Interviewer: The target is an acetyltransferase from Geodermatophilaceae: MEITVVDVPERGRFEIRDGERVVGLASYHVHEGVMTLPHTEIDPTMGGRGLGTQLVATVLTAARERGLHVLPYCSFIRKYLVDHPEQLDLVADADRPTFGLAPAHS

The starting nanobody, numbered sequentially along its chain, is: QVQLQESGGGLVQPGGSLRLSCAASGSVSSISEMGWYRQPPGKQREWVATITKDGNLIYADSVKGRFAISRDNAKNTVYLQMNDLKPEDTAVYYCNALLGLDDSWGQGTQVTVSS

A model of the two together, with the target as the first chain:
Amino acid sequence: MEITVVDVPERGRFEIRDGERVVGLASYHVHEGVMTLPHTEIDPTMGGRGLGTQLVATVLTAARERGLHVLPYCSFIRKYLVDHPEQLDLVADADRPTFGLAPAHS
Amino acid sequence: QVQLQESGGGLVQPGGSLRLSCAASGSVSSISEMGWYRQPPGKQREWVATITKDGNLIYADSVKGRFAISRDNAKNTVYLQMNDLKPEDTAVYYCNALLGLDDSWGQGTQVTVSS
Repeated sequence: MEITVVDVPERGRFEIRDGERVVGLASYHVHEGVMTLPHTEIDPTMGGRGLGTQLVATVLTAARERGLHVLPYCSFIRKYLVDHPEQLDLVADADRPTFGLAPAHS
Repeated sequence: QVQLQESGGGLVQPGGSLRLSCAASGSVSSISEMGWYRQPPGKQREWVATITKDGNLIYADSVKGRFAISRDNAKNTVYLQMNDLKPEDTAVYYCNALLGLDDSWGQGTQVTVSS
């Protein structure tokens, strides 16, 4: 198994691949400093191998490196953010209530 | 897998309105998101709006407040209501559907905003 995560901006998605085979994706749209994340999918035959976590981690790292805030419409990504609260600064304070995420400092 | 047919394009004056339709057929129950893109003359294709299976409505900033995406599940059809049209909205509009790990595109419908 040769797992890589590749940004495919011409298709508006990150792909997670096993060799040349696409086995998952995270769709995105980038506009004015924001990466909107509507959907994440892993091939059901590849489940239970941490591929979704690896894909999301890479996507969020890319958003941070590009200076983007994220809008996590995808529930898979919201669950990842709940489990990794150190990444919550990627979601602007004003947007966190929309997605049910913990407020910034209280 | 999924076939997409756009309609509703045409010529309209600035400030006018058009409603685009995208009828989906085939394996439509597995579509996770549908959206509209446009390609202005001499420019690259750009994203306009997305509707997810869960009903989230997401817009590019350039059309927010003027365009509205919606869905009729009984007809497997997604609409783009375009209001307050400007010459900058002139483009070929394409419908897109994401099905599993693949996407499908329609052939496009021309929208021209000119006085």

Designer: All structures and changes in binding discussed here come from computer prediction, with nothing measured at the bench.

Interviewer: The first step is L101V, in the binder's CDR3. What happens?

Designer: A large predicted loss, so the starting design remains the template. L101 forms a backbone hydrogen bond with target R13 and lies against target V22, V23, G24, L25 and E41. Valine keeps the bond but no longer reaches V23 or E41, and binder E33 and D61 also lose contacts. The shorter side chain probably covers too little of this largely nonpolar patch.

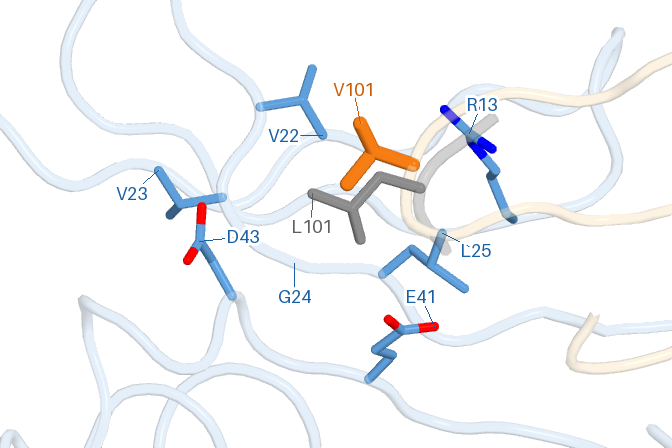
L101V beside target R13, V22 to L25 and E41, with the old side chain gray, the new one orange and target residues blue. These views use one predicted model apiece and draw its polar contacts as dashes; some don't hold up in repeat predictions, and the text doesn't count them.

Interviewer: Next come D54E in CDR2 and D102E in CDR3, together.

Designer: The pair is predicted to be beneficial and enters the template. Both mutations lengthen an acidic side chain. Position 54 has no lasting contact before or after, and E102 gives up the faint touch D102 had with target R11 and R13. Meanwhile, binder W47 replaces D61 against target H31. These contacts don't explain the gain, and neither mutation can be credited alone.

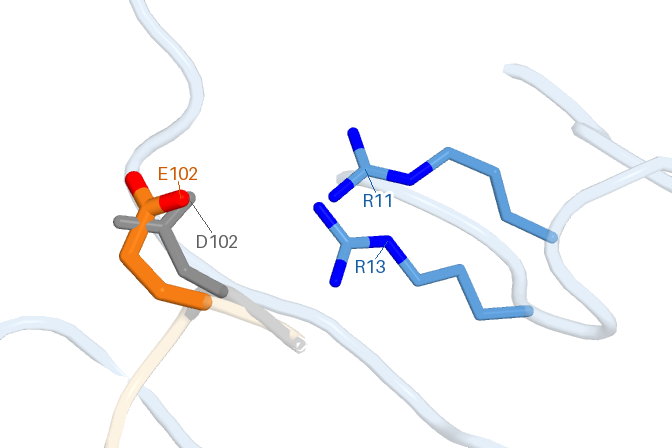
D102E with target R11 and R13.

Interviewer: What about L99R, also in CDR3?

Designer: The design is more likely to bind, by the model, and R99 is carried forward. Neither leucine nor arginine engages the target consistently, so there is no contact to account for it. A charged side chain may simply suit a position facing water better than a greasy one does.

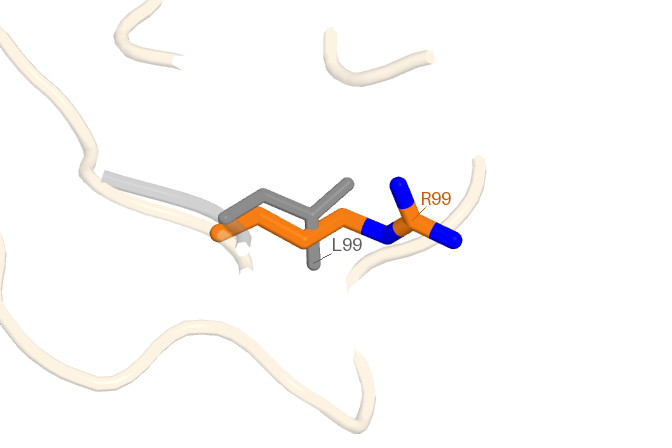
L99R, with no target residue near enough to draw.

Interviewer: And E33Y, in CDR1?

Designer: It is predicted to be neutral, so the template keeps E33. Glutamate hydrogen-bonds to target S27 and rests against P38. Tyrosine preserves the bond but leans on target S27 and H39 instead, and binder L98 also meets H39. It looks like an even trade, suggesting that a negative charge is not essential here.

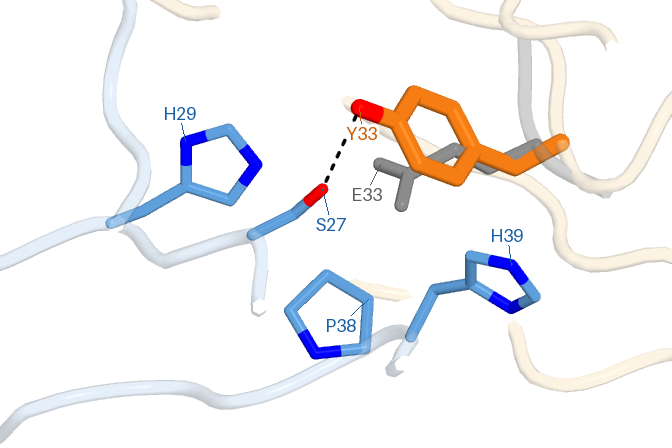
E33Y among target S27, H29, P38 and H39.

Interviewer: How does L98D fare in CDR3?

Designer: The predicted effect is strongly negative, and it is dropped. L98 sits against target L25, a hydrophobic pairing. With aspartate, the model cannot place the binder reliably, so there are no new contacts to read. Putting a charge against leucine would plausibly cost the side chain its surrounding water while offering nothing in return.

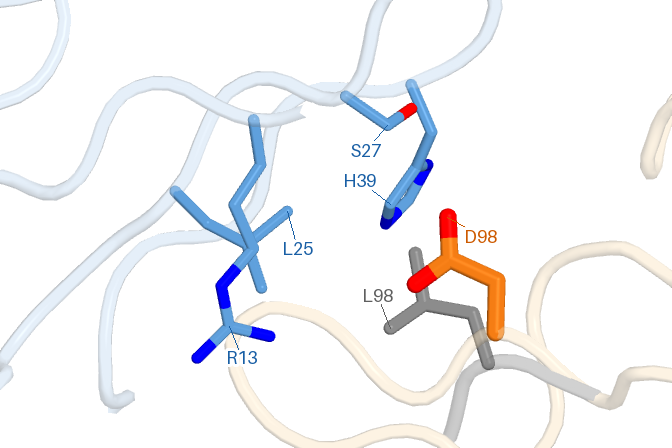
L98D laid onto the earlier design's pose, with target R13, L25, S27 and H39.

Interviewer: Back at position 33, what does E33R do?

Designer: It gives a predicted loss, and E33 stays. Arginine retains the hydrogen bond to target S27 but leaves P38. The loss comes despite new contacts elsewhere: binder T52 with target P38, N56 with the Y73 backbone, and D103 with R13. Since uncharged tyrosine is tolerated, the positive charge may be the difficulty, though the contacts don't establish that.

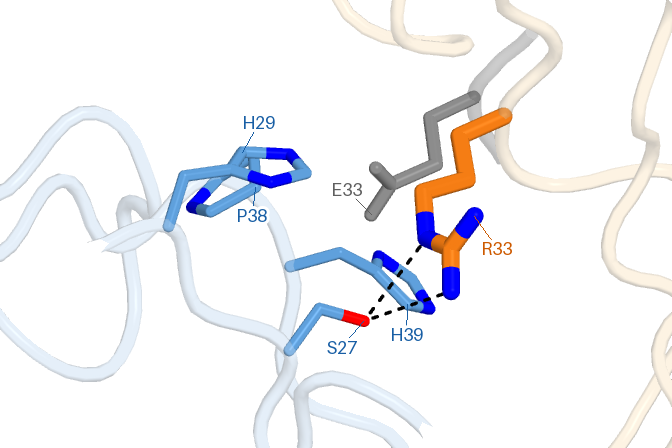
E33R with target S27, H29, P38 and H39.

Interviewer: The next step is I58Y, in CDR2.

Designer: That design is far less likely to bind, by the model, and is set aside. I58 nestles against target T36, P38 and Y73. With tyrosine, no trustworthy arrangement of the complex emerges. My inference is that the long, rigid ring fits poorly where a compact aliphatic side chain sits.

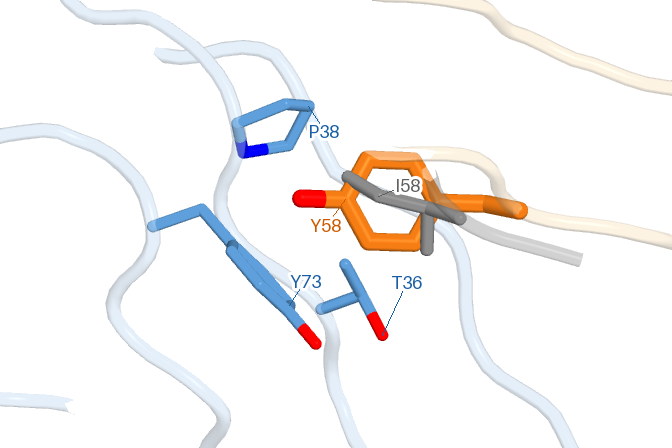
I58Y near target T36, P38 and Y73.

Interviewer: And I58L?

Designer: It is predicted to be deleterious, though less so than tyrosine, and I58 is retained. Leucine meets the same target residues, T36, P38 and Y73, but binder W47 loses a hydrogen bond to target H29. Leucine and isoleucine are the same size and branch at different carbons, so shape seems to matter here as well as hydrophobicity.

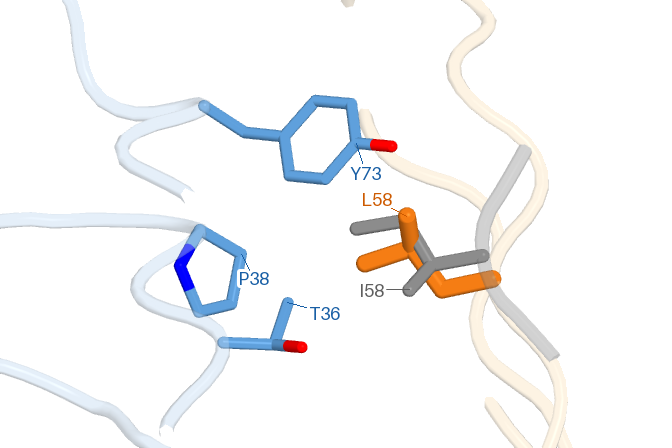
I58L beside target T36, P38 and Y73.

Interviewer: What comes of G100Y, in CDR3?

Designer: The predicted effect is negative, leaving the template unchanged. Glycine only grazes target L25 and E41. Tyrosine, for all its bulk, merely brushes E41, although binder T52 gains contact with target P38. The ring finds little to hold, and the loop may need glycine's backbone freedom between L98 and L101.

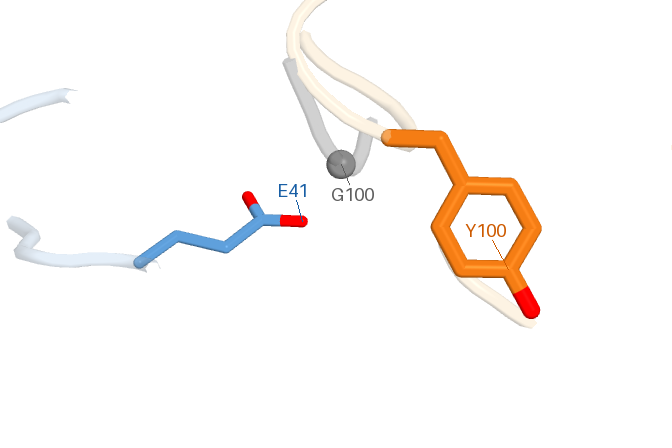
G100Y with target E41.

Interviewer: Then K53S, in CDR2?

Designer: A predicted gain, and S53 joins the template. Neither residue holds on to the target, but the neighboring binder E54 now hydrogen-bonds to the backbone of target S75. Binder E33 also meets target H39 and framework Y37 meets H29, while L101 slips away from E41. The benefit is probably indirect, perhaps through CDR2 settling differently without the long, charged lysine.

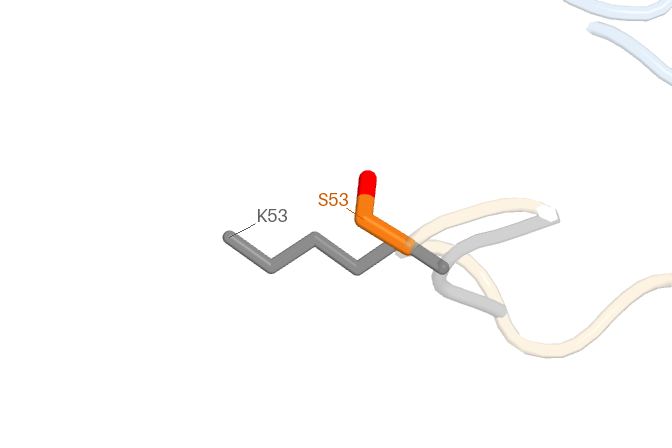
K53S, with no target residue close enough to show.

Interviewer: How about S32G, in CDR1?

Designer: By the model, it makes the design more likely to bind, so it is kept. Serine hydrogen-bonds to target H39 and lies against it, whereas glycine hardly reaches it. Elsewhere, binder E54 closes on target S75, D61 hydrogen-bonds to H31 and L101 regains E41. The contacts of E33 with H39, W47 with H31 and I58 with T36 disappear. Giving up a hydrogen bond may pay if it lets the rest of the binder seat better.

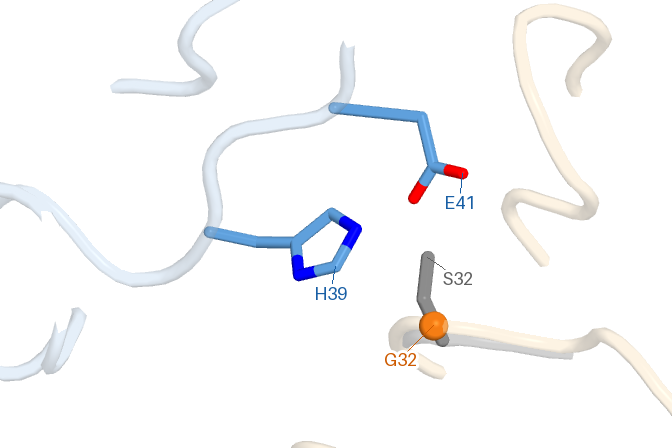
S32G next to target H39 and E41.

Interviewer: What is the result of T52S, in CDR2?

Designer: It is predicted to be strongly deleterious, so T52 stays. Threonine rests on target P38, and serine, lacking the methyl group, scarcely touches it. Binder Y37 also loses target H29. New contacts, including a T50 hydrogen bond to target H29 and an E54 salt bridge to target R78, don't compensate. That methyl probably supplies a close nonpolar fit against the proline ring.

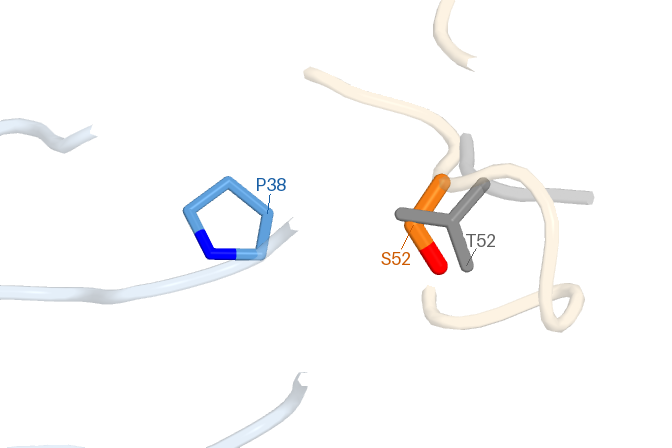
T52S with target P38.

Interviewer: Now E54I and L101W in one step.

Designer: Together they bring a large predicted loss, and neither is adopted. E54 hydrogen-bonds to both the backbone and side chain of target S75, which isoleucine's side chain cannot do, and I54 disengages. W101 keeps leucine's contacts, adding target D43 and a hydrogen bond to the V22 backbone. Losing S75 is a plausible cause, but tryptophan could also be too bulky, and this step cannot separate them.

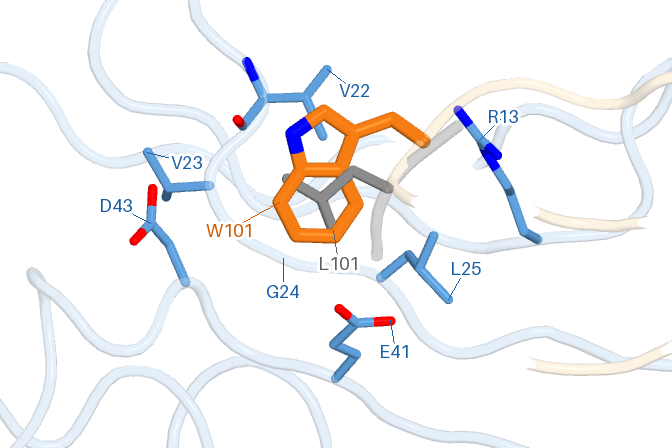
L101W with target R13, V22 to L25, E41 and D43.

Interviewer: And L98F combined with L101Q?

Designer: The binder becomes much less likely to bind, by the model, so both leucines remain. F98 moves from target L25 to S27. Q101 keeps the backbone bond to target R13 and adds a hydrogen bond to the V22 backbone, but lets go of V23, G24, L25 and E41. Neither position now covers L25, which may explain the loss, though the blame can't be divided.

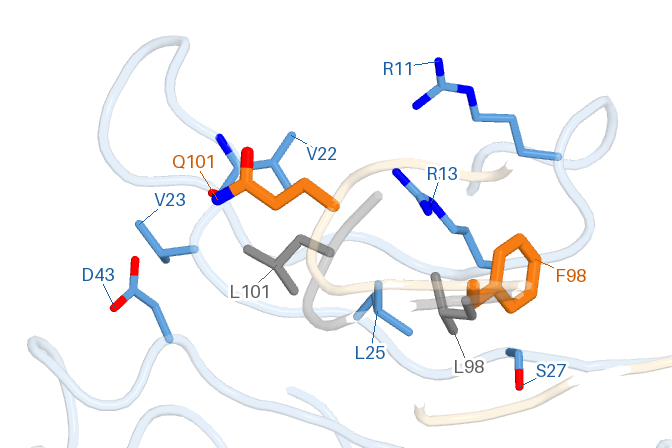
L101Q and L98F with target R11, R13, V22, V23, L25, S27 and D43.

Interviewer: What does L98M do on its own?

Designer: Its predicted effect is negative, and it isn't carried forward. Methionine still lies against target L25, so the contacts alone don't explain this. It is hydrophobic, which may be why it costs less than aspartate, but its flexible, unbranched chain may fit less snugly than leucine.

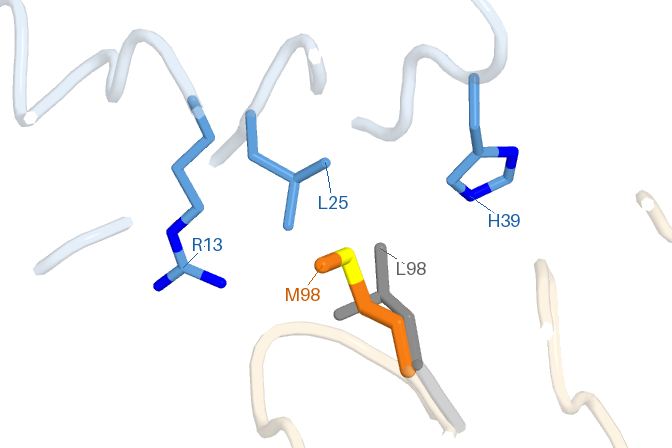
L98M near target R13, L25 and H39.

Interviewer: And L98E?

Designer: A large predicted loss, and the template holds. As with aspartate, the model finds no dependable docking once the leucine against target L25 is replaced by an acid. Extra length doesn't help, which supports the idea that negative charge is unwelcome here.

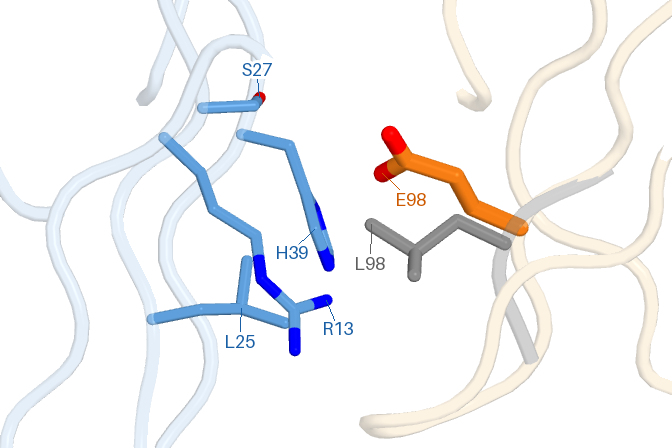
L98E with target R13, L25, S27 and H39.

Interviewer: What about G32Q with L98V?

Designer: The combination is predicted to be strongly deleterious and is discarded. Q32 presses against target H39, which glycine only skims, while V98 falls out of contact with L25. Binder I58 regains target T36, but E54 sits less closely against S75. Valine may be too short, and glutamine may undo the benefit of glycine, but either could be responsible.

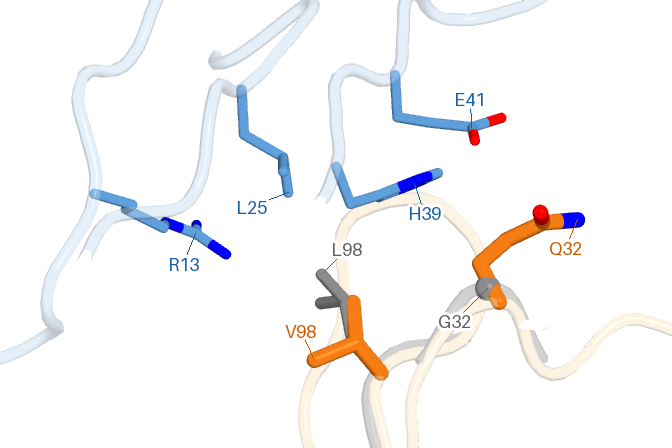
L98V and G32Q with target R13, L25, H39 and E41.

Interviewer: Which design comes out best overall?

Designer: The template carrying S32G, K53S, D54E, L99R and D102E. By the model, it is far more likely to bind than the start, and its interface is predicted with confidence.

Its sequence is: QVQLQESGGGLVQPGGSLRLSCAASGSVSSIGEMGWYRQPPGKQREWVATITSEGNLIYADSVKGRFAISRDNAKNTVYLQMNDLKPEDTAVYYCNALRGLEDSWGQGTQVTVSS

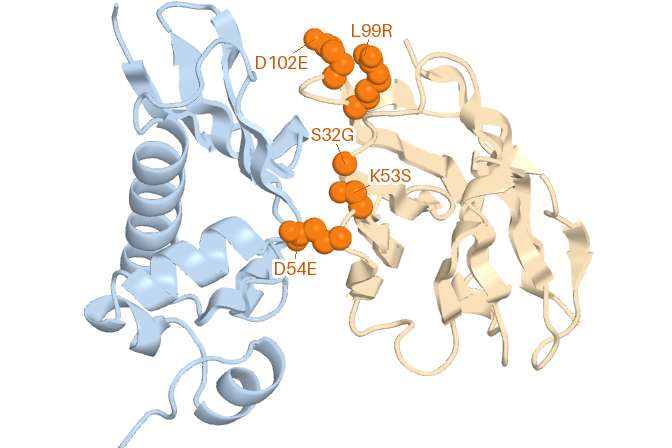
The final complex, with the target pale blue, the binder pale orange and side chains that differ from the start as orange spheres.

Interviewer: So what does this target want from a binder?

Designer: The predictions favor closely fitting nonpolar groups at two patches. In CDR3, leucines at 98 and 101 cover target L25 and the strand leading to it, with the backbone of 101 bonded to target R13. In CDR2, threonine at 52 and isoleucine at 58 meet target P38, and I58 also meets Y73.

Polar contacts surround these in the model: binder E33 with target S27, E54 with S75, N56 with the Y73 backbone, and D103 in a salt bridge with R11. The framework contributes too, with Y37 and W47 at target H29, and D61 at H31, though close to the like-charged E32. Of these positions, only 33 is changed alone, and it tolerates tyrosine.

The predictions also favor glycine at 32 and 100, serine at 53 and arginine at 99, all with little or no direct contact. They argue against acids at 98, arginine at 33, tyrosine at 58 or 100, and shorter side chains at 52 or 101. Even mild swaps at 58 and 98 bring predicted losses, so preserve the shapes at the core and look for gains around its edges.